Q: An arginine sits in a loop of the target, a bacterial carrier domain-containing protein. The target sequence is: MITERLKKVILGELNLDDYYFQDSTTANLVPGWDSLKHIAILASIEKEYGIRFKSLEVIRLKNLGQLQELVARKVEEESERKGE

The starting antibody Fv is: VH: EVQLVESGGGLVQPGGSLRLSCAASGFTISDYLMNWVRQAPGKGLEWVGEIGDSEYSYTTHYAESVKGRFTISRDDSKNSLYLQMNSLKTEDTAVYYCARLLNLDWEYRDEDDTFSPWGQGTTVTVSS VL: DIVMTQTPLSLSVTPGQPASISCKSSQSLLALNFNYFLNWVLQKPGQSPQRLIYEASNRDSGVPDRFSGSGSGTDFTLKISRVEAEDVGVYYCMQIALTVTFGQGTKLEIK

Predicted starting complex, target first:
Amino acid sequence: MITERLKKVILGELNLDDYYFQDSTTANLVPGWDSLKHIAILASIEKEYGIRFKSLEVIRLKNLGQLQELVARKVEEESERKGE
Amino acid sequence: EVQLVESGGGLVQPGGSLRLSCAASGFTISDYLMNWVRQAPGKGLEWVGEIGDSEYSYTTHYAESVKGRFTISRDDSKNSLYLQMNSLKTEDTAVYYCARLLNLDWEYRDEDDTFSPWGQGTTVTVSS
Amino acid sequence: DIVMTQTPLSLSVTPGQPASISCKSSQSLLALNFNYFLNWVLQKPGQSPQRLIYEASNRDSGVPDRFSGSGSGTDFTLKISRVEAEDVGVYYCMQIALTVTFGQGTKLEIK
């Protein structure tokens, strides 16, 4: 499930008021999402969540569901590093 | 010069075991997903499996044909990749290559280059 | 698993003539980042495989510009505008989207 937090970051970069995201949604279906915006979106996600992506983590992503799973995993890893 | 060198191939009987090594030079494997690929005599290329880097918790994936019999490991301090082959069958007879198959240049964040090295291969023959 | 199907499996070409190899995948190879998870690999006689094309259309360093890749989604093509003697070998497409799968290979010969 795509969280509202992630949805807002993406919509903010795309200057969209709203859009119905599903786990199967691909970037090419979302208005304004091109390769340049993709880079900006990933950077904005890193800033919003306090995480850092590696190339191998993002290159095999096919859809928003996989991006959400990656974000959740990276946030959990960062929380474990800091807290415990 | 970027280079991958496989070793450890040889003649082994069905049911036997063999361990292949792959030594990298000219680059450091520690940040890369690495692969084993094989080629049976007169046949095409067949992926054997992969092992991720530390960011992927060294996660491995295997082709169904070898799952449960083969194990990929790496020793980043020795810049080396390994393939442990157990319960060998005659159909495992092949030249085995190590390779870096995945290379993407993510312009702003990527330390990686666009190279995709393959080793020269090491031959495994499984026969009675 | 993603199945990769190449056609033809064998080509015999007069030097200087064009060649074209088709590769079809059972699933789309489009990544979220708009790259394609499709590479082309050449194995020359007696040699190890080497990559020619990455992300469907980008030539590797040192690959002559007579080689070009194209396609999208599930349908991809490798073209050689003028075949030369050194182009002989077996050409494989490969996907890297979900593990790795190779096509069956296309053997290119000079006639």

How do they meet?

A: Both antibody chains reach that arginine, Arg60, and their loops also cover nearby helices. Every structure and outcome here is a computed prediction, with no binding measurement behind it. H: and L: mark the binder's heavy and light chains, each numbered sequentially; target residues have no prefix.

Q: H:Leu102, in CDR-H3, rests against Ile59. If the binder carries H:p.Leu102Val, does predicted binding get stronger?

A: No, it stays about the same, so the parent sequence, meaning the best design so far, is kept. Valine lies against Arg60 instead, suggesting that a smaller hydrophobic side chain also fits.

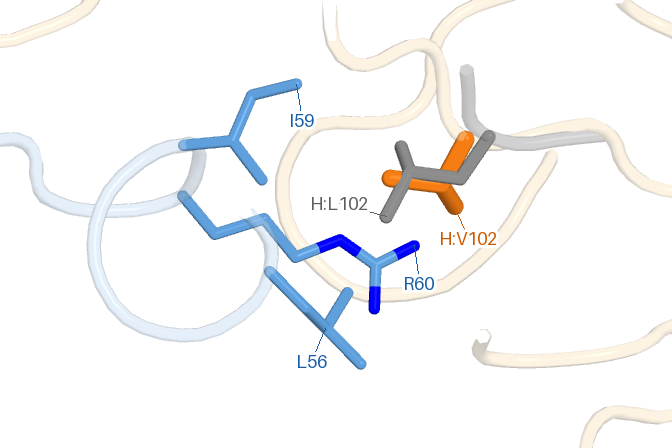
H:p.Leu102Val, with the old side chain gray, the new one orange, and target residues Leu56, Ile59 and Arg60 blue. Each close-up shows one of several predicted models, with close polar atoms joined by dashes; the discussion ignores those that don't recur across predictions.

Q: H:Glu50, in CDR-H2, forms a salt bridge with Arg60. Does H:p.Glu50Tyr gain or lose predicted affinity?

A: It loses predicted affinity. The variant cannot be placed reliably, but a neutral ring presumably cannot replace the charge pairing.

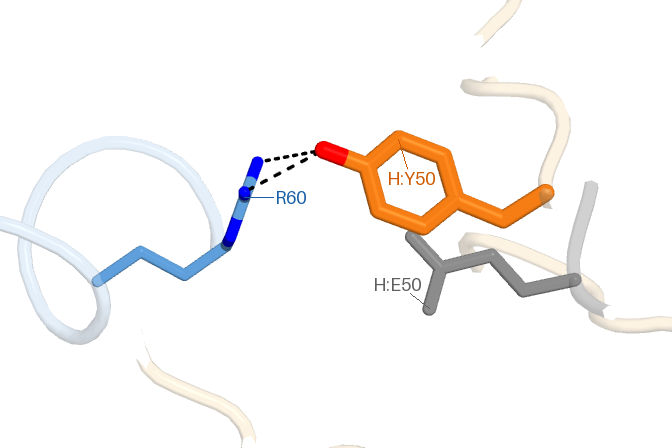
H:p.Glu50Tyr, shown with Arg60.

Q: H:Asp112, in CDR-H3, has no stable target contact. What happens with H:p.Asp112Gly?

A: Modelled binding stays put. Glycine makes no lasting contact either, which probably explains the indifference.

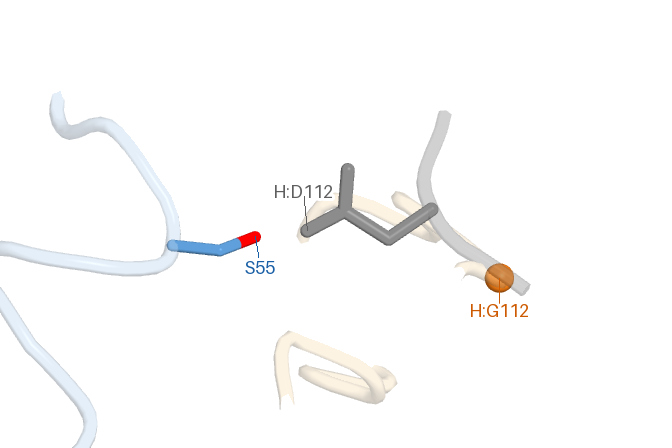
H:p.Asp112Gly, shown with Ser55.

Q: L:Asn33, in CDR-L1, sits against His38. How does predicted affinity respond to L:p.Asn33Ser?

A: It holds steady. Serine, also small and polar, keeps the His38 contact, which may suffice. L:Leu32 trades packing against Ala27 for a backbone hydrogen bond, and H:Tyr108 leaves Ile39.

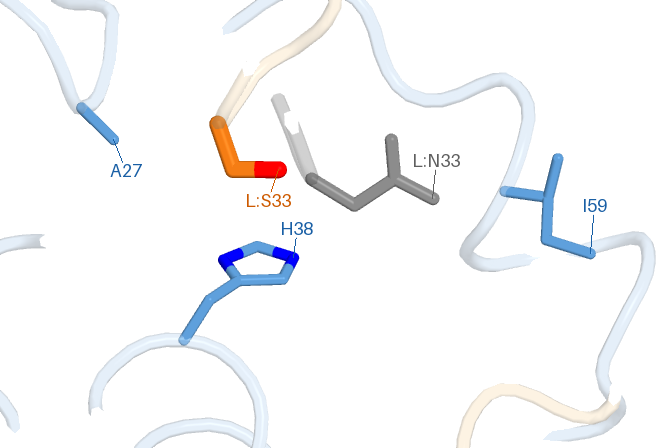
L:p.Asn33Ser, shown with Ala27, His38 and Ile59.

Q: H:Glu55, in CDR-H2, touches Lys54 and lies near the likewise negative Glu57. Would H:p.Glu55Thr strengthen binding?

A: Yes, predicted binding gets far stronger, and this becomes the parent sequence. Threonine nestles against both Lys54 and Glu57, so the likely benefit is relief from charge repulsion with the packing preserved.

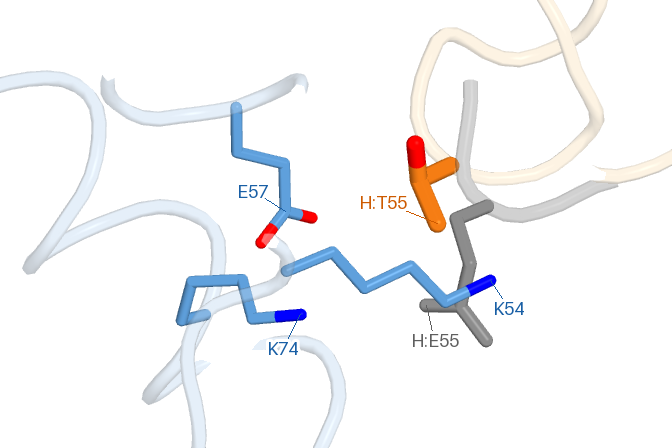
H:p.Glu55Thr, shown with Lys54, Glu57 and Lys74.

Q: H:Tyr108, in CDR-H3, leans on Ile39. Tell me whether H:p.Tyr108Val gains or loses affinity.

A: It loses a great deal of predicted affinity. Valine has no consistent target contact and is probably too short to reach the hydrophobic helix surface that the ring covers.

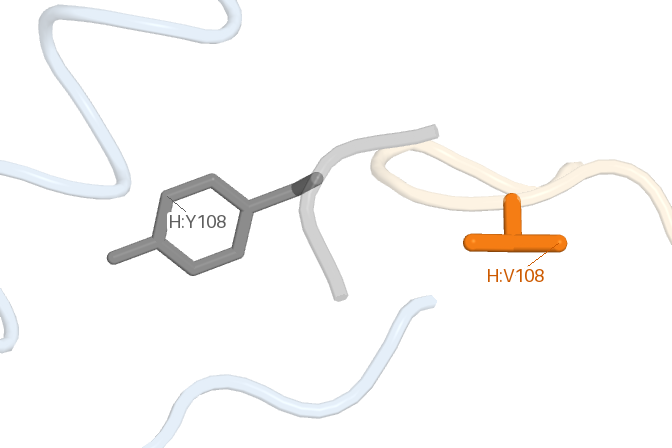
H:p.Tyr108Val, with the old binder laid onto the new pose.

Q: L:Asn33 meets His38, while L:Ala97, in CDR-L3, grazes Arg60. What happens with L:p.Asn33Ala/L:p.Ala97Gly?

A: Computed binding decreases sharply. The pose shifts, leaving L:Ala33 brushing Ala27, Leu61 and Lys62, and L:Gly97 just reaching Ile59. CDR-H3 picks up Lys54 and Ser55, while the heavy chain gives up packing against Glu57 and Arg60 and a hydrogen bond to Leu56. Lost His38 packing or a more flexible CDR-L3 could be responsible; this step cannot separate them.

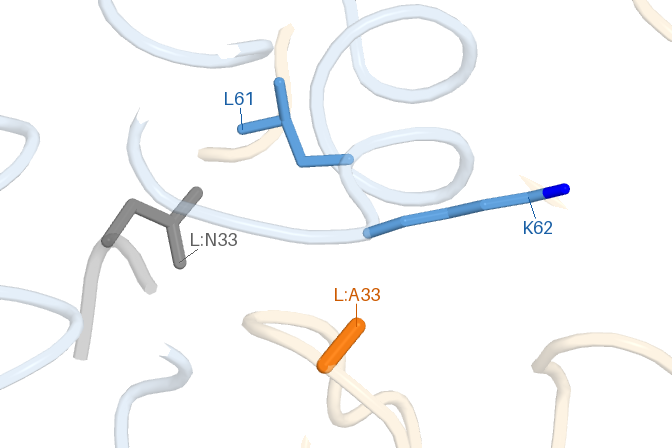
L:p.Asn33Ala with Leu61 and Lys62, the old binder laid onto the new pose.

Q: H:Leu102 now contacts Arg60, to which L:Ile96, in CDR-L3, makes a backbone hydrogen bond. Describe the effect of H:p.Leu102Gln/L:p.Ile96Tyr.

A: Predicted affinity falls steeply, and no dependable pose emerges. Added polarity and bulk may disturb the fit around Arg60, though neither change can be blamed alone.

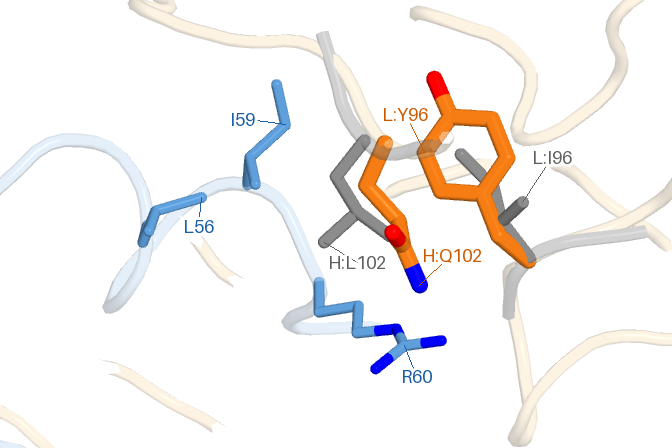
H:p.Leu102Gln/L:p.Ile96Tyr, shown with Leu56, Ile59 and Arg60.

Q: H:Thr55 touches Lys54 and Glu57. Its neighbor H:Tyr56 lies against Leu56 and Glu57 and hydrogen-bonds to the Leu56 backbone. Would H:p.Thr55Ala/H:p.Tyr56Thr strengthen binding?

A: Yes, predicted binding gets stronger, and both changes enter the parent sequence. Alanine keeps only Lys54, threonine skims Leu56, and L:Phe37 comes away from Arg60. These thinner contacts do not explain the gain, and the credit belongs to the pair.

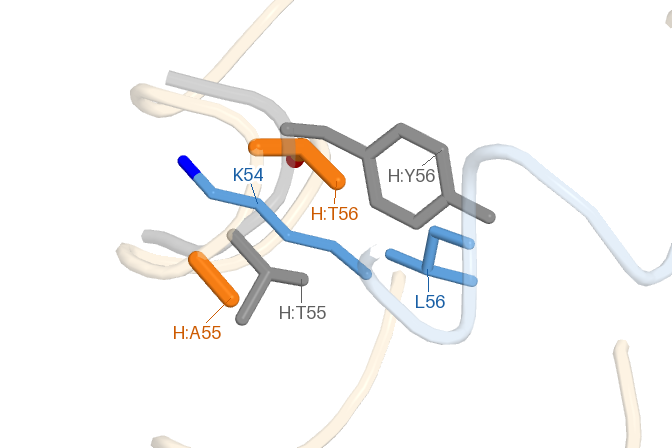
H:p.Thr55Ala/H:p.Tyr56Thr with Lys54 and Leu56, the old binder laid onto the new pose.

Q: L:Phe37, in CDR-L1, rests on Ile59. Does L:p.Phe37Leu gain or lose affinity?

A: It gains predicted affinity and joins the parent sequence. Leucine settles against Arg60, and H:Leu104 reaches Ser55. A smaller aliphatic group may fit the arginine's hydrocarbon stem better than a rigid ring does.

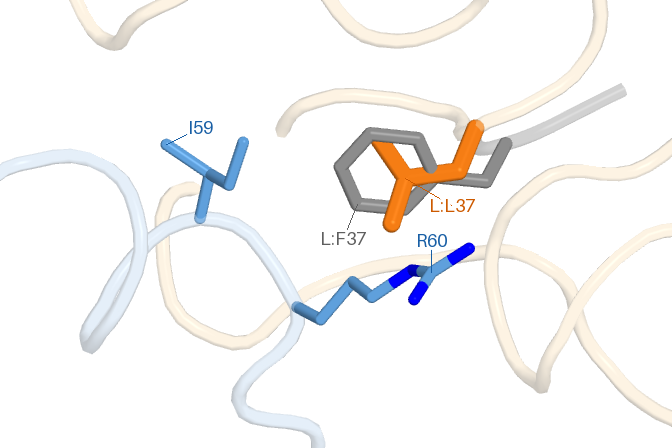
L:p.Phe37Leu, shown with Ile59 and Arg60.

Q: H:Leu102 now touches both Ile59 and Arg60. What happens with H:p.Leu102Lys?

A: Modelled binding decreases greatly. Lysine keeps only Ile59, and H:Asp53 leaves Leu56. H:Ala55 gains a backbone hydrogen bond to Lys54, and H:Leu104 swaps its Ser55 packing for one. Since valine is tolerated in an earlier step, the likely problem is a positive charge beside Arg60.

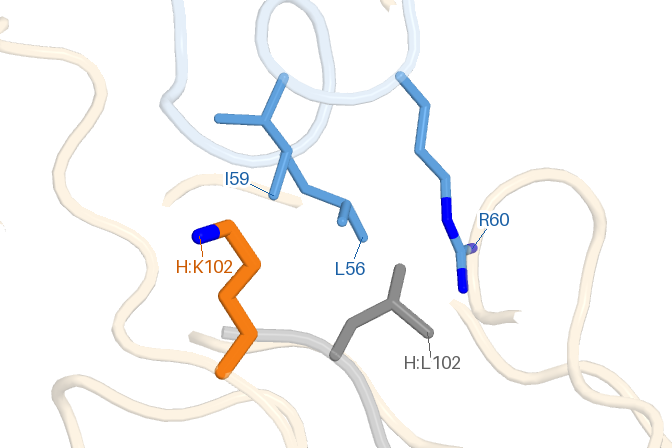
H:p.Leu102Lys, shown with Leu56, Ile59 and Arg60.

Q: H:Asp53, in CDR-H2, lies against Leu56. Describe the effect of H:p.Asp53Met.

A: Predicted affinity falls. Methionine still touches Leu56, while H:Arg109 approaches the similarly charged Arg52. The contacts offer no clear explanation for the loss.

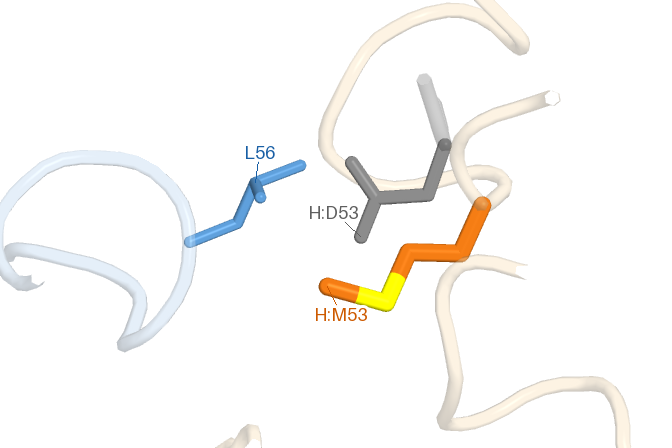
H:p.Asp53Met, shown with Leu56.

Q: H:Glu50 still pairs with Arg60. If the binder carries H:p.Glu50Lys, does binding get stronger?

A: No, it is predicted to weaken severely, and the pose is uncertain. Reversing the charge probably turns attraction to Arg60 into repulsion.

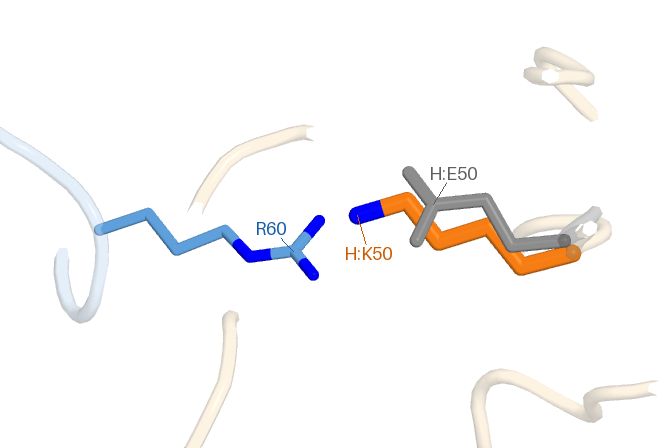
H:p.Glu50Lys with Arg60, the variant laid onto the earlier design's pose.

Q: H:Asn103, in CDR-H3, only brushes Ile59. Does H:p.Asn103Val gain or lose affinity?

A: Neither; predicted affinity is unchanged, and the parent sequence stands. Valine is just as peripheral, which may be why. Elsewhere, H:Trp106 meets Val58 and H:Arg109 touches Arg52 despite their like charges.

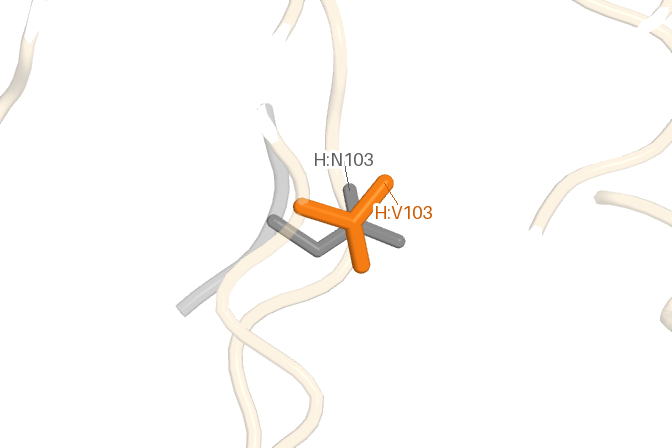
A close-up of H:p.Asn103Val.

Q: What happens if H:p.Glu50Leu replaces the glutamate that pairs with Arg60?

A: Computed binding decreases sharply. Leucine finds no stable contact, and a backbone hydrogen bond to Arg60 passes from L:Thr99 to L:Leu98. H:Asp53 also loses Leu56, and H:Leu102 loses Ile59. Together with tyrosine and lysine, this points to a need for the negative charge.

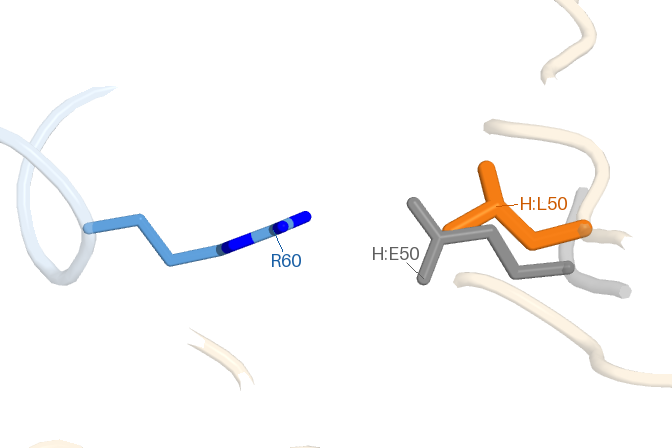
H:p.Glu50Leu, shown with Arg60.

Q: H:Arg109, in CDR-H3, grazes Ser55. Describe the effect of H:p.Arg109Asn.

A: Predicted affinity holds steady, and the change is not kept. Asparagine has no persistent contact, while H:Trp106 picks up Val58. This position seems to contribute little.

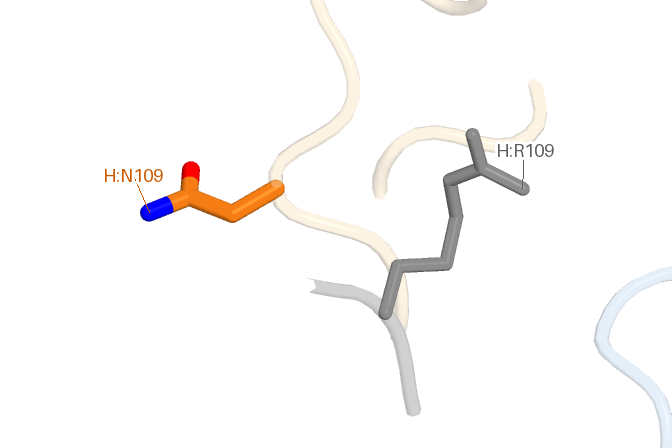
H:p.Arg109Asn, with the old binder laid onto the new pose.

Q: Which design ranks highest overall?

A: The one carrying H:p.Glu55Ala/H:p.Tyr56Thr/L:p.Phe37Leu, which has a confidently modelled interface and is predicted to bind far better than the start. Its sequence is: VH: EVQLVESGGGLVQPGGSLRLSCAASGFTISDYLMNWVRQAPGKGLEWVGEIGDSATSYTTHYAESVKGRFTISRDDSKNSLYLQMNSLKTEDTAVYYCARLLNLDWEYRDEDDTFSPWGQGTTVTVSS VL: DIVMTQTPLSLSVTPGQPASISCKSSQSLLALNFNYLLNWVLQKPGQSPQRLIYEASNRDSGVPDRFSGSGSGTDFTLKISRVEAEDVGVYYCMQIALTVTFGQGTKLEIK

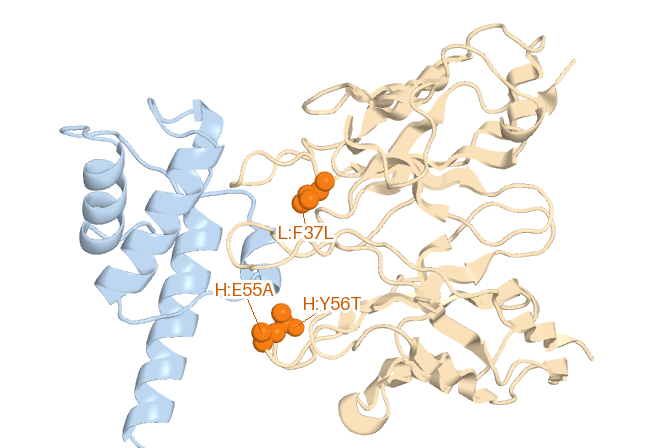
The whole final complex, target pale blue and binder pale orange, with side chains that differ from the start as orange spheres.

Q: What does this target want from a binder?

A: The predictions favor surrounding Arg60 with a negative charge from H:Glu50, aliphatic side chains at H:102 and L:37, and backbone hydrogen bonds from L:Ile96 and L:Thr99. They favor small, uncharged residues at H:55 and H:56, near Lys54 and Leu56, although the H:56 change is seen only in a pair. They also favor keeping H:Asp53, and a large side chain such as tyrosine at H:108 to reach the helix bearing Ile39 and Leu42. Hydrophobic L:Leu32 and L:Phe34 cover the surface around Ala27, though no step tests them.

The things to avoid are losing the acid at H:50, placing one at H:55 beside Glu57, shortening H:108 to valine, and bringing positive charge next to Arg60.